Side-chain choices for an antibody against an M3 family oligoendopeptidase

The target is an M3 family oligoendopeptidase from the TACK group, possibly a single domain of it: MPEKITAEDRERVALLQLITNSKHEFNKLSITQLTRLQELIEKKDYSHDKKAQKSKMKLLGKINVRLYELEEGRHPMG

The starting binder is an antibody Fv: VH: QITLKESGPTLVKPTQTLTLTCTFSGFSLSKKGTFESWIRQPPGKALEWLASIYSKYYENYNPSLKSRLTVTKDTSKNQVVLTMTNMDPVDTATYYCARTEKGAFRYWGQGTLVTVSS VL: DIQMTQSPSSLSTSVGDRVTITCRASQDINKRLAWYQQKPGKAPKLLIYDATNLQSGVASRFSGSGSGTDFTFTISSLQPEDVATYFCQQDRSKHATFGQGTKLEIK

Computed backbone of the complex, before any changes:
């Protein structure tokens, strides 16, 4: 059977396209969109690919910093 | 009411690894990105920040101690854990966990004195 | 890293006196400075955040001022319960740093 592309796959890709140019493009996403993007990325299992897993963790870190900025109205320490 | 409590050994021998746990009550670590820290204070001396964890995806460490420190967050247990390797008598201090609001450490645990001695 | 230098290191004064403690940052931290009170055997207590903002539940005799590199903490009229050590702390960098503390005693 060919691999099935799910509605969640399409949603994740659409949210990622809002940030594809640089980390500065995180400003275009709301708290709701960032929270949802985090959930969708967390569902993808890259545990068998060390390079992809490292990239996933780094992206999730950037999302979390942006969520903090939106919640606190300031950058976290630093 | 948010409360924090440090737990772990009070006596550690030189070269051993210290593991301290901070347990949060009245606040869930699984809500929104939160910023938790470990700070220590040697008896009669200044406070020294050790590490902060924003989420399981983002940690910051005191650069002079970075090779010895690991901080993790377990949102299911509502806990933050500090591990510090290769303990030495100069590391004898009260260890605090804290939660940040508006860049300041608003909530502190009671602290736990860790003595490093033969 | 940003060094925080407090002055004086200790201070002995009378009930009712005005107390002033200063903190100097080694570089510009804007207003990203907090003041803490610590009594013996207790965790620090946040008094002032963002240089000038009084934390909820803190007595109005405590205040803070300053911006950039020079900061002042003031107790307008010293009370017996204010005997403690006071610390400043910056959050401008990702490596938080504290002043060395000021011990405040009553004559």
């Amino acid at each position: 059977m060919p691999e099935k592309i799910t509605a969640e796959d399409r949603e994740r890709v659409a949210l990622l396209q809002l940030i594809t140019n640089s980390k500065h493009e995180f400003n275009k996403l709301s708290i709701t969109q960032l929270t949802r993007l985090q959930e969708l990325i967390e569902k993808k299992d890259y545990s068998h690919d060390k390079k992809a897993q490292k990239s996933k963790m780094k992206l999730l870190g950037k999302i979390n910093v942006r969520l903090y900025e939106l919640e606190e109205g300031r950058h976290p320490m630093g | 009411q948010i409360t924090l409590k440090e737990s772990g050994p009070t006596l550690v021998k030189p070269t051993q690894t210290l593991t301290l746990t901070c347990t949060f009550s009245g606040f869930s670590l699984s809500k929104k990105g939160t910023f938790e820290s470990w700070i220590r204070q040697p008896p009669g001396k200044a406070l020294e920040w050790l590490a902060s964890i924003y989420s399981k995806y983002y940690e910051n460490y005191n650069p002079s101690l970075k090779s010895r420190l690991t901080v993790t967050k377990d949102t299911s247990k509502n806990q933050v854990v500090l591990t510090m390797t290769n303990m030495d008598p100069v590391d004898t201090a009260t260890y605090y966990c804290a939660r940040t609001e508006k860049g300041a450490f608003r909530y502190w645990g009671q602290g736990t004195l860790v003595t490093v001695s033969s | 890293d940003i060094q925080m230098t407090q002055s004086p290191s200790s201070l002995s004064t009378s009930v009712g006196d005005r107390v002033t403690i200063t903190c100097r940052a080694s570089q510009d931290i804007n207003k990203r400075l907090a003041w803490y009170q610590q009594k013996p055997g207790k965790a620090p207590k946040l008094l002032i955040y963002d240089a000038t903002n009084l934390q909820s539940g803190v007595a109005s005799r405590f205040s803070g001022s300053g911006s950039g590199t020079d900061f002042t903490f003031t107790i307008s009229s010293l009370q017996p319960e204010d005997v403690a050590t006071y610390f400043c702390q910056q959050d401008r960098s990702k490596h938080a740093t504290f002043g060395q503390g000021t011990k405040l005693e009553i004559k």

Every structure and outcome described here is computed, and none is measured. HC and LC mark residues of the binder's heavy and light chains, and residues without a chain label belong to the target. Numbering runs sequentially along each chain.

The site has a helical part, including E42, M57, L60, N64, V65, Y68 and E72, and a loop running from R74 to G78. In the starting model, HC CDR2 lies against the helical part, while LC D50 and LC D91 form salt bridges with R74. Each variant is built on and compared with the working design, the best one so far.

Once HC G103F is in the sequence, predicted affinity is lower. The CDR3 glycine only grazes Y68, R74 and M77, and with phenylalanine the binder cannot be placed reliably. There may be no room for a ring, or the loop may need glycine's flexibility. Glycine stays.

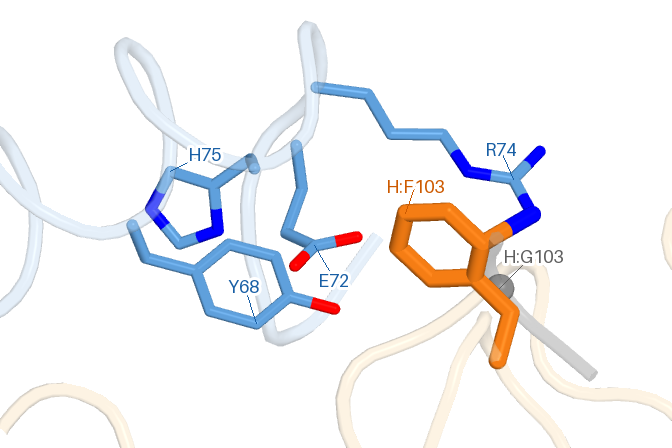
HC G103F is shown near Y68, E72, R74 and H75, with the old side chain gray, the new one orange and target residues blue. Throughout, dashed lines are the polar contacts of just the one model drawn; only those that persist from model to model count as bonds in the text.

The HC Y57H substitution decreases the binder's modelled affinity. This CDR2 tyrosine hydrogen-bonds to E42 and rests against E42, M57 and L60. Histidine yields no trustworthy model of the complex, perhaps because its smaller, more polar ring cannot serve both the acid and the nonpolar pair. Tyrosine is kept.

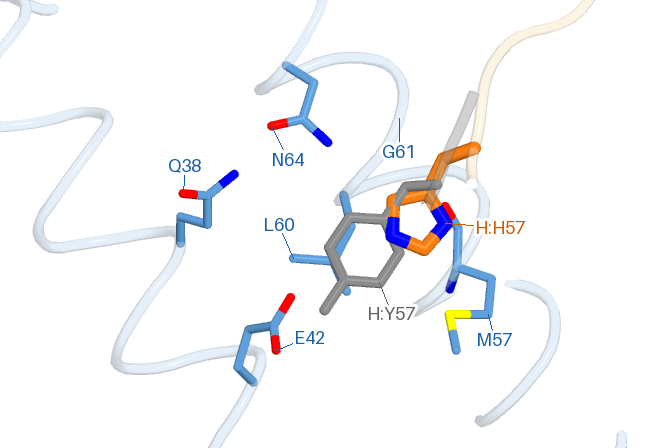
HC Y57H is shown with E42, M57 and L60.

Given HC G33Y, predicted binding rises. The CDR1 glycine scarcely reaches Y68, whereas tyrosine lies against I31, L67 and E71, so the ring probably covers surface that was going unused. Elsewhere, HC F35 gains contact with P76, and hydrogen bonds link the HC K102 backbone to Y68 and LC R32 to the G78 backbone. This variant becomes the working design.

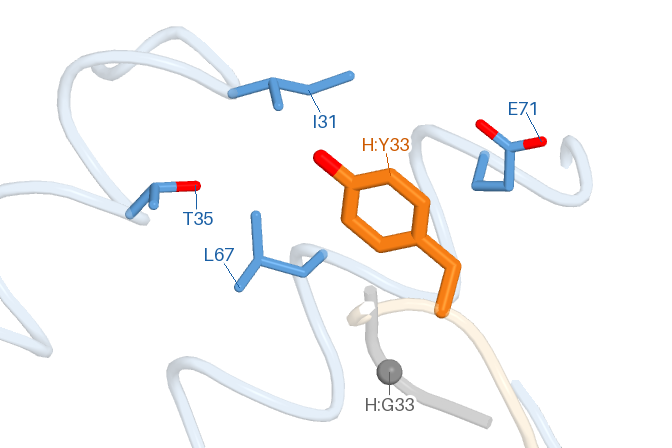
HC G33Y is shown with I31, T35, L67 and E71.

With HC F35W in place, computed affinity is far lower. The CDR1 phenylalanine sits against Y68, P76 and M77, where helix and loop come together. Tryptophan leaves the binder without a dependable placement, which suggests that this space cannot take a double ring. The substitution is dropped.

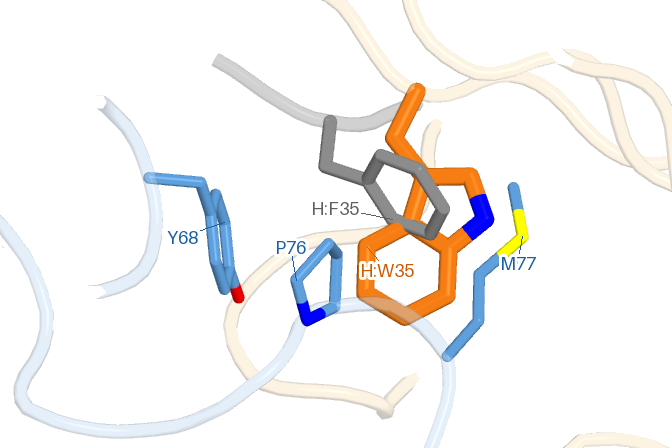
HC F35W is shown with Y68, P76 and M77.

The LC D50N substitution reduces predicted affinity for the target. Aspartate in this CDR2 position touches R74 and forms a salt bridge with it, while asparagine makes no lasting contact. The two are nearly the same size, so the missing charge is the likely cause, although other contacts shift too. Aspartate stays.

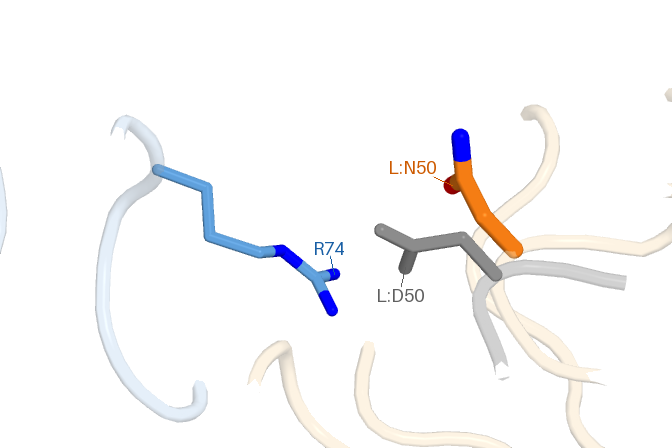
LC D50N is shown with R74.

Given HC Y54S, HC Y57F and LC D91V together, modelled binding drops. HC S54 hydrogen-bonds to N64 but gives up the tyrosine's packing against N64 and Y68. HC F57 keeps its packing and adds Q38, yet has no hydroxyl to bond with E42. LC V91, in CDR3, retains a backbone hydrogen bond to G78 but loses the R74 salt bridge and contact with M77. A new salt bridge from HC K56 to E42 apparently does not compensate. The three effects cannot be separated, and none of the substitutions is kept.

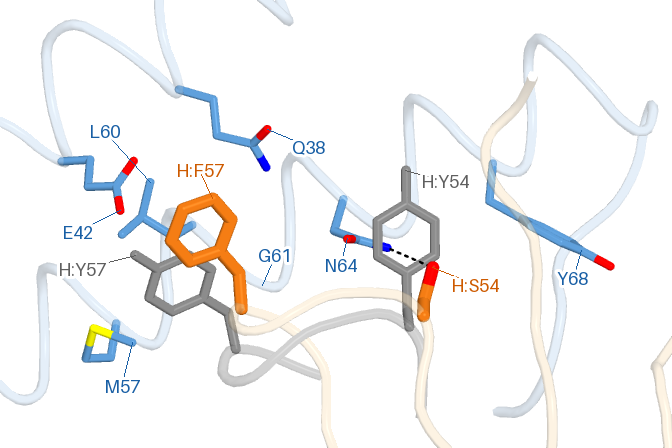
HC Y57F and HC Y54S are shown with Q38, E42, M57, L60, N64 and Y68.

Once LC K94Y is introduced, expected affinity is lower. The CDR3 lysine only brushes M77 and G78, and tyrosine settles against M77. However, HC W49 loses M77, HC F35 loses P76, and the HC K102 backbone loses its hydrogen bond to Y68. The new contact seems to come at the expense of existing ones, and lysine stays.

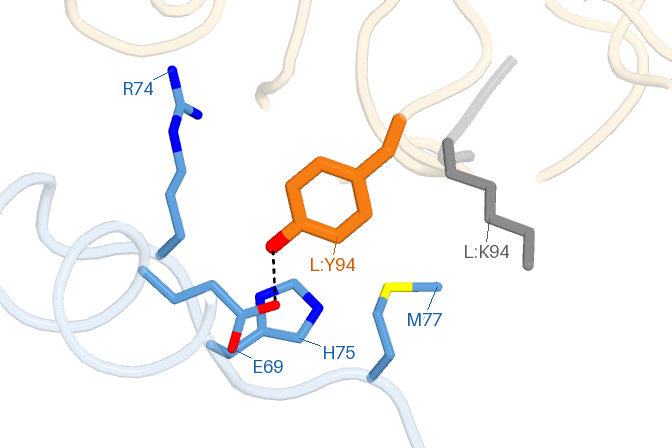
LC K94Y is shown with E69, R74, H75 and M77, the old binder laid onto the new pose.

The combination of HC F35L, HC Y54M and HC F105S increases predicted affinity. HC L35 holds P76 and M77 but lets go of Y68. HC M54 keeps N64 and Y68 and also reaches P76. In CDR3, HC S105 loses the phenylalanine's faint contact with M77. Meanwhile HC Y33 moves off I31 and E71 and onto Y68. Aliphatic chains may fit around Y68 more easily than rigid rings, but this variant credits no single substitution. All three enter the working design.

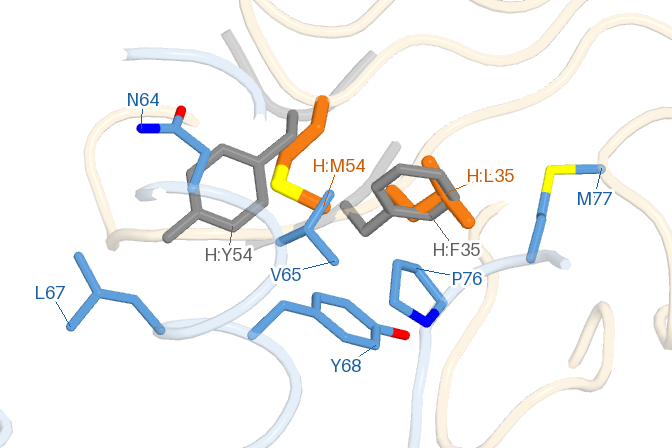
HC Y54M and HC F35L are shown with N64, Y68, P76 and M77.

Given the reversal HC S105F, computed binding stays about level. Serine has no stable contact, whereas phenylalanine meets M77. LC D91 also gains M77, and HC L35 loses P76. This suggests that the preceding gain came mainly from HC positions 35 and 54, singly or together. Serine remains.

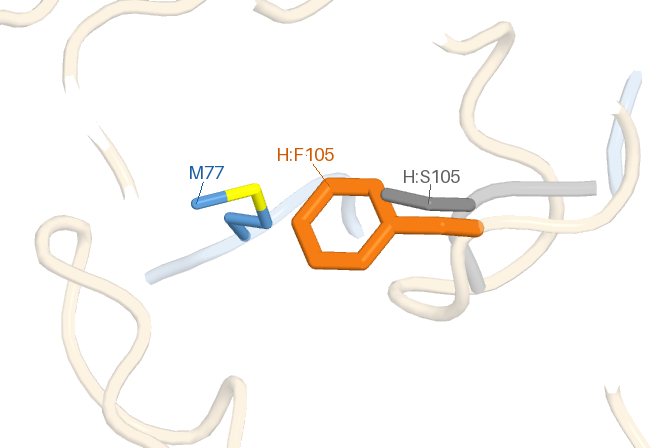
HC S105F is shown with M77.

With HC M54L in the sequence, predicted affinity is higher. Leucine keeps N64 and Y68 and exchanges P76 for V65, so its compact, branched side chain may sit better on the helix. Around it, HC Y33 gains a hydrogen bond to N64, HC S52 meets M77 and HC Y58 meets P76, although LC R32 loses its bond to the H75 backbone. Leucine is carried forward.

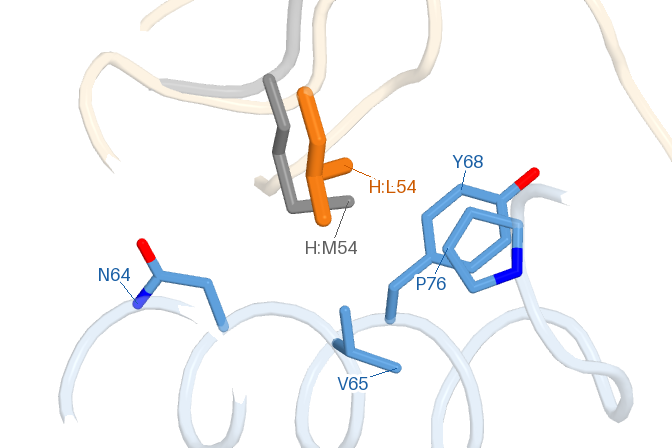
HC M54L is shown with N64, V65, Y68 and P76.

Together, HC Y57F, HC T100M and LC R32T decrease modelled affinity. HC F57 still lies against M57 and L60 but lacks the hydrogen bond to E42. HC position 100 hardly reaches Y68 with either side chain. LC T32, in CDR1, removes a positive charge near R74, which might seem helpful, but also removes the arginine's packing against that residue. Either lost interaction could contribute, and the working design is unchanged.

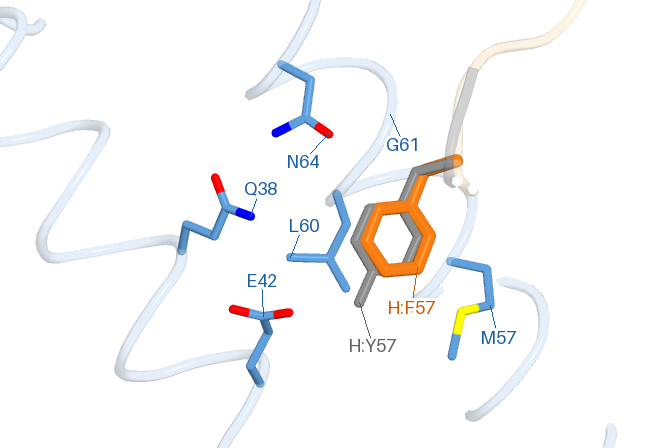
HC Y57F is shown with E42, M57 and L60.

When HC S105F is tried again, now alongside HC L54, predicted binding stays roughly level. Neither side chain holds a contact with the target here, although LC K94 gains one with M77. The position appears tolerant of both residues, and serine is retained.

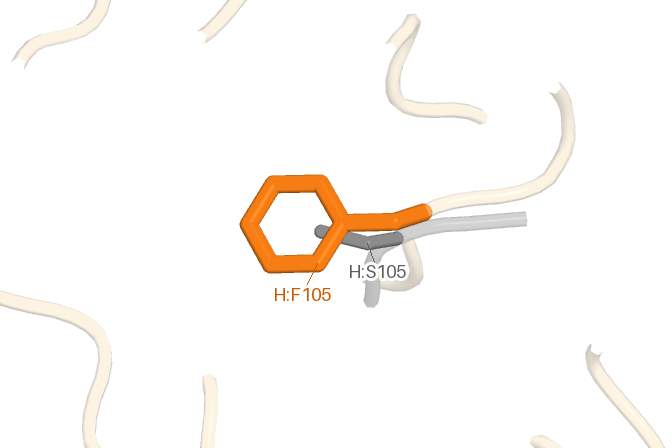
HC S105F is shown with no target residue near enough to draw.

Once HC L35I is made, computed affinity is lower. In the working design, leucine now touches Y68, P76 and M77. Isoleucine loses M77, as do HC W49 and HC S52. Because the two residues are isomers, shape is the likely explanation: branching next to the backbone may disturb the seat for M77. Leucine stays.

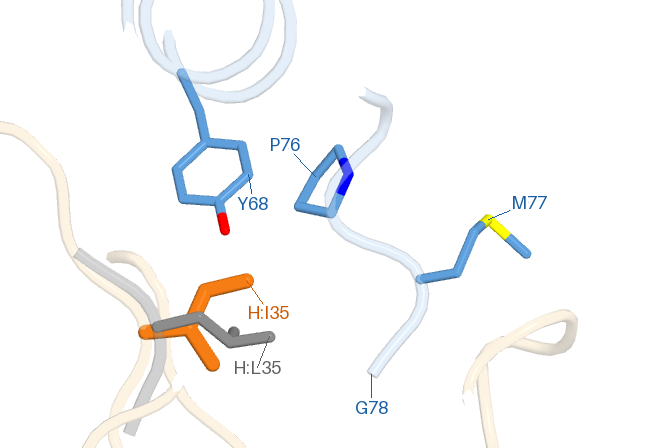
HC L35I is shown with Y68, P76, M77 and G78.

The set HC K32H, HC L54F and HC N60Y greatly decreases predicted affinity. The CDR1 lysine forms salt bridges with E71 and E72, whereas histidine, shorter and mostly neutral, holds no contact. HC F54 keeps the leucine's partners and adds P76, and HC Y60 touches M77 as asparagine does. HC Y33 loses its hydrogen bonds to Q38 and N64. Lost charge pairing and crowding by the rings are both plausible causes. The set is discarded.

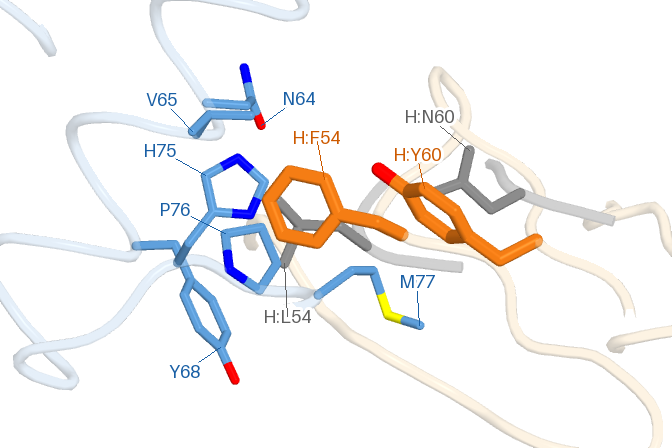
HC L54F and HC N60Y are shown with N64, V65, Y68, P76 and M77.

Given HC L54H, HC T100V and LC D91Q, expected binding drops steeply. No reliable complex emerges, so only the old contacts offer clues. The variant puts a polar ring where leucine meets N64, V65 and Y68, and it removes an acid paired with R74. HC T100 only skims Y68, but its role cannot be excluded. None of the three is kept.

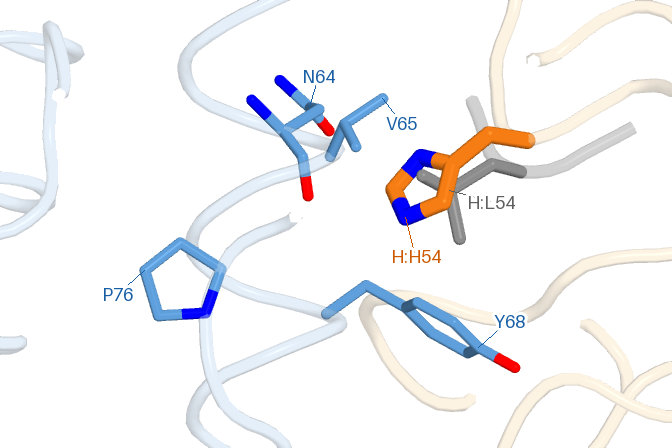
HC L54H is shown with N64, V65, Y68 and P76.

With HC S52Y, HC L54Q and HC E101N in place, predicted affinity is far lower. HC Y52 touches M77 as serine does, with much more bulk. HC Q54 stays against N64 and hydrogen-bonds to its backbone, but leaves V65 and Y68. HC N101 bonds to E72, which glutamate scarcely reaches. HC Y33 trades its hydrogen bonds with Q38 and N64 for one with T35. The new polar contacts may be poor replacements for nonpolar packing, though no single cause is isolated. The working design stands.

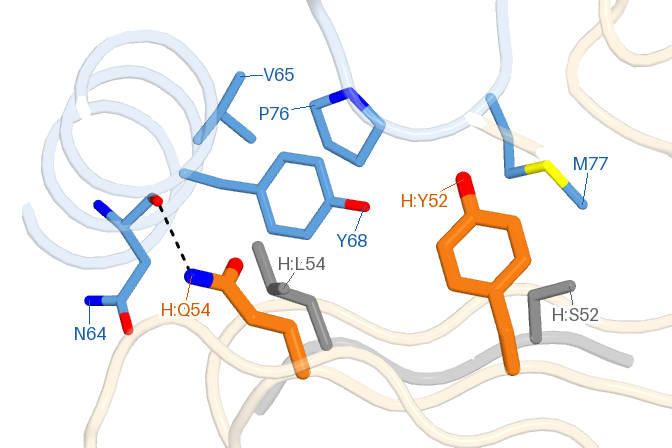
HC L54Q and HC S52Y are shown with N64, V65, Y68, P76 and M77.

The best design overall carries HC G33Y, HC F35L, HC Y54L and HC F105S. Its predicted binding is far better than that of the start, and its interface is modelled with moderate confidence.

Its sequence is: VH: QITLKESGPTLVKPTQTLTLTCTFSGFSLSKKYTLESWIRQPPGKALEWLASILSKYYENYNPSLKSRLTVTKDTSKNQVVLTMTNMDPVDTATYYCARTEKGASRYWGQGTLVTVSS VL: DIQMTQSPSSLSTSVGDRVTITCRASQDINKRLAWYQQKPGKAPKLLIYDATNLQSGVASRFSGSGSGTDFTFTISSLQPEDVATYFCQQDRSKHATFGQGTKLEIK

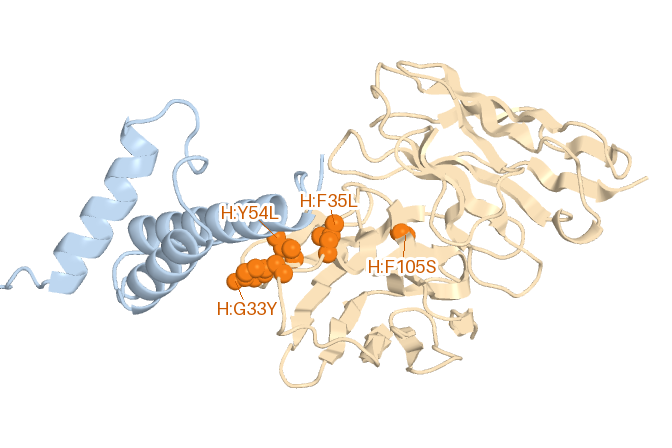
The final complex is shown with the target pale blue, the binder pale orange and the side chains that differ from the start as orange spheres.

At the centre of this site, the predictions favor medium-sized nonpolar side chains: leucine at HC 35 against Y68, P76 and M77, and leucine at HC 54 against N64, V65 and Y68. Beside these, they favor tyrosines that both pack and hydrogen-bond, with HC Y33 reaching Q38, N64 and L67, and HC Y57 spanning E42, M57 and L60. They also favor complementary charges. The evidence is clearest for LC D50 opposite R74, since LC D91, also opposite R74, and HC K32, opposite E71 and E72, are changed only in combinations.

HC 105 accepts serine or phenylalanine, while HC 103 is better left as glycine than given a ring. The predictions disfavor tryptophan or isoleucine at HC 35, histidine at HC 57, tyrosine at LC 94 and loss of the charge at LC 50. With less certainty, they also argue against polar or aromatic residues at HC 54 and against removing the hydroxyl of HC Y57.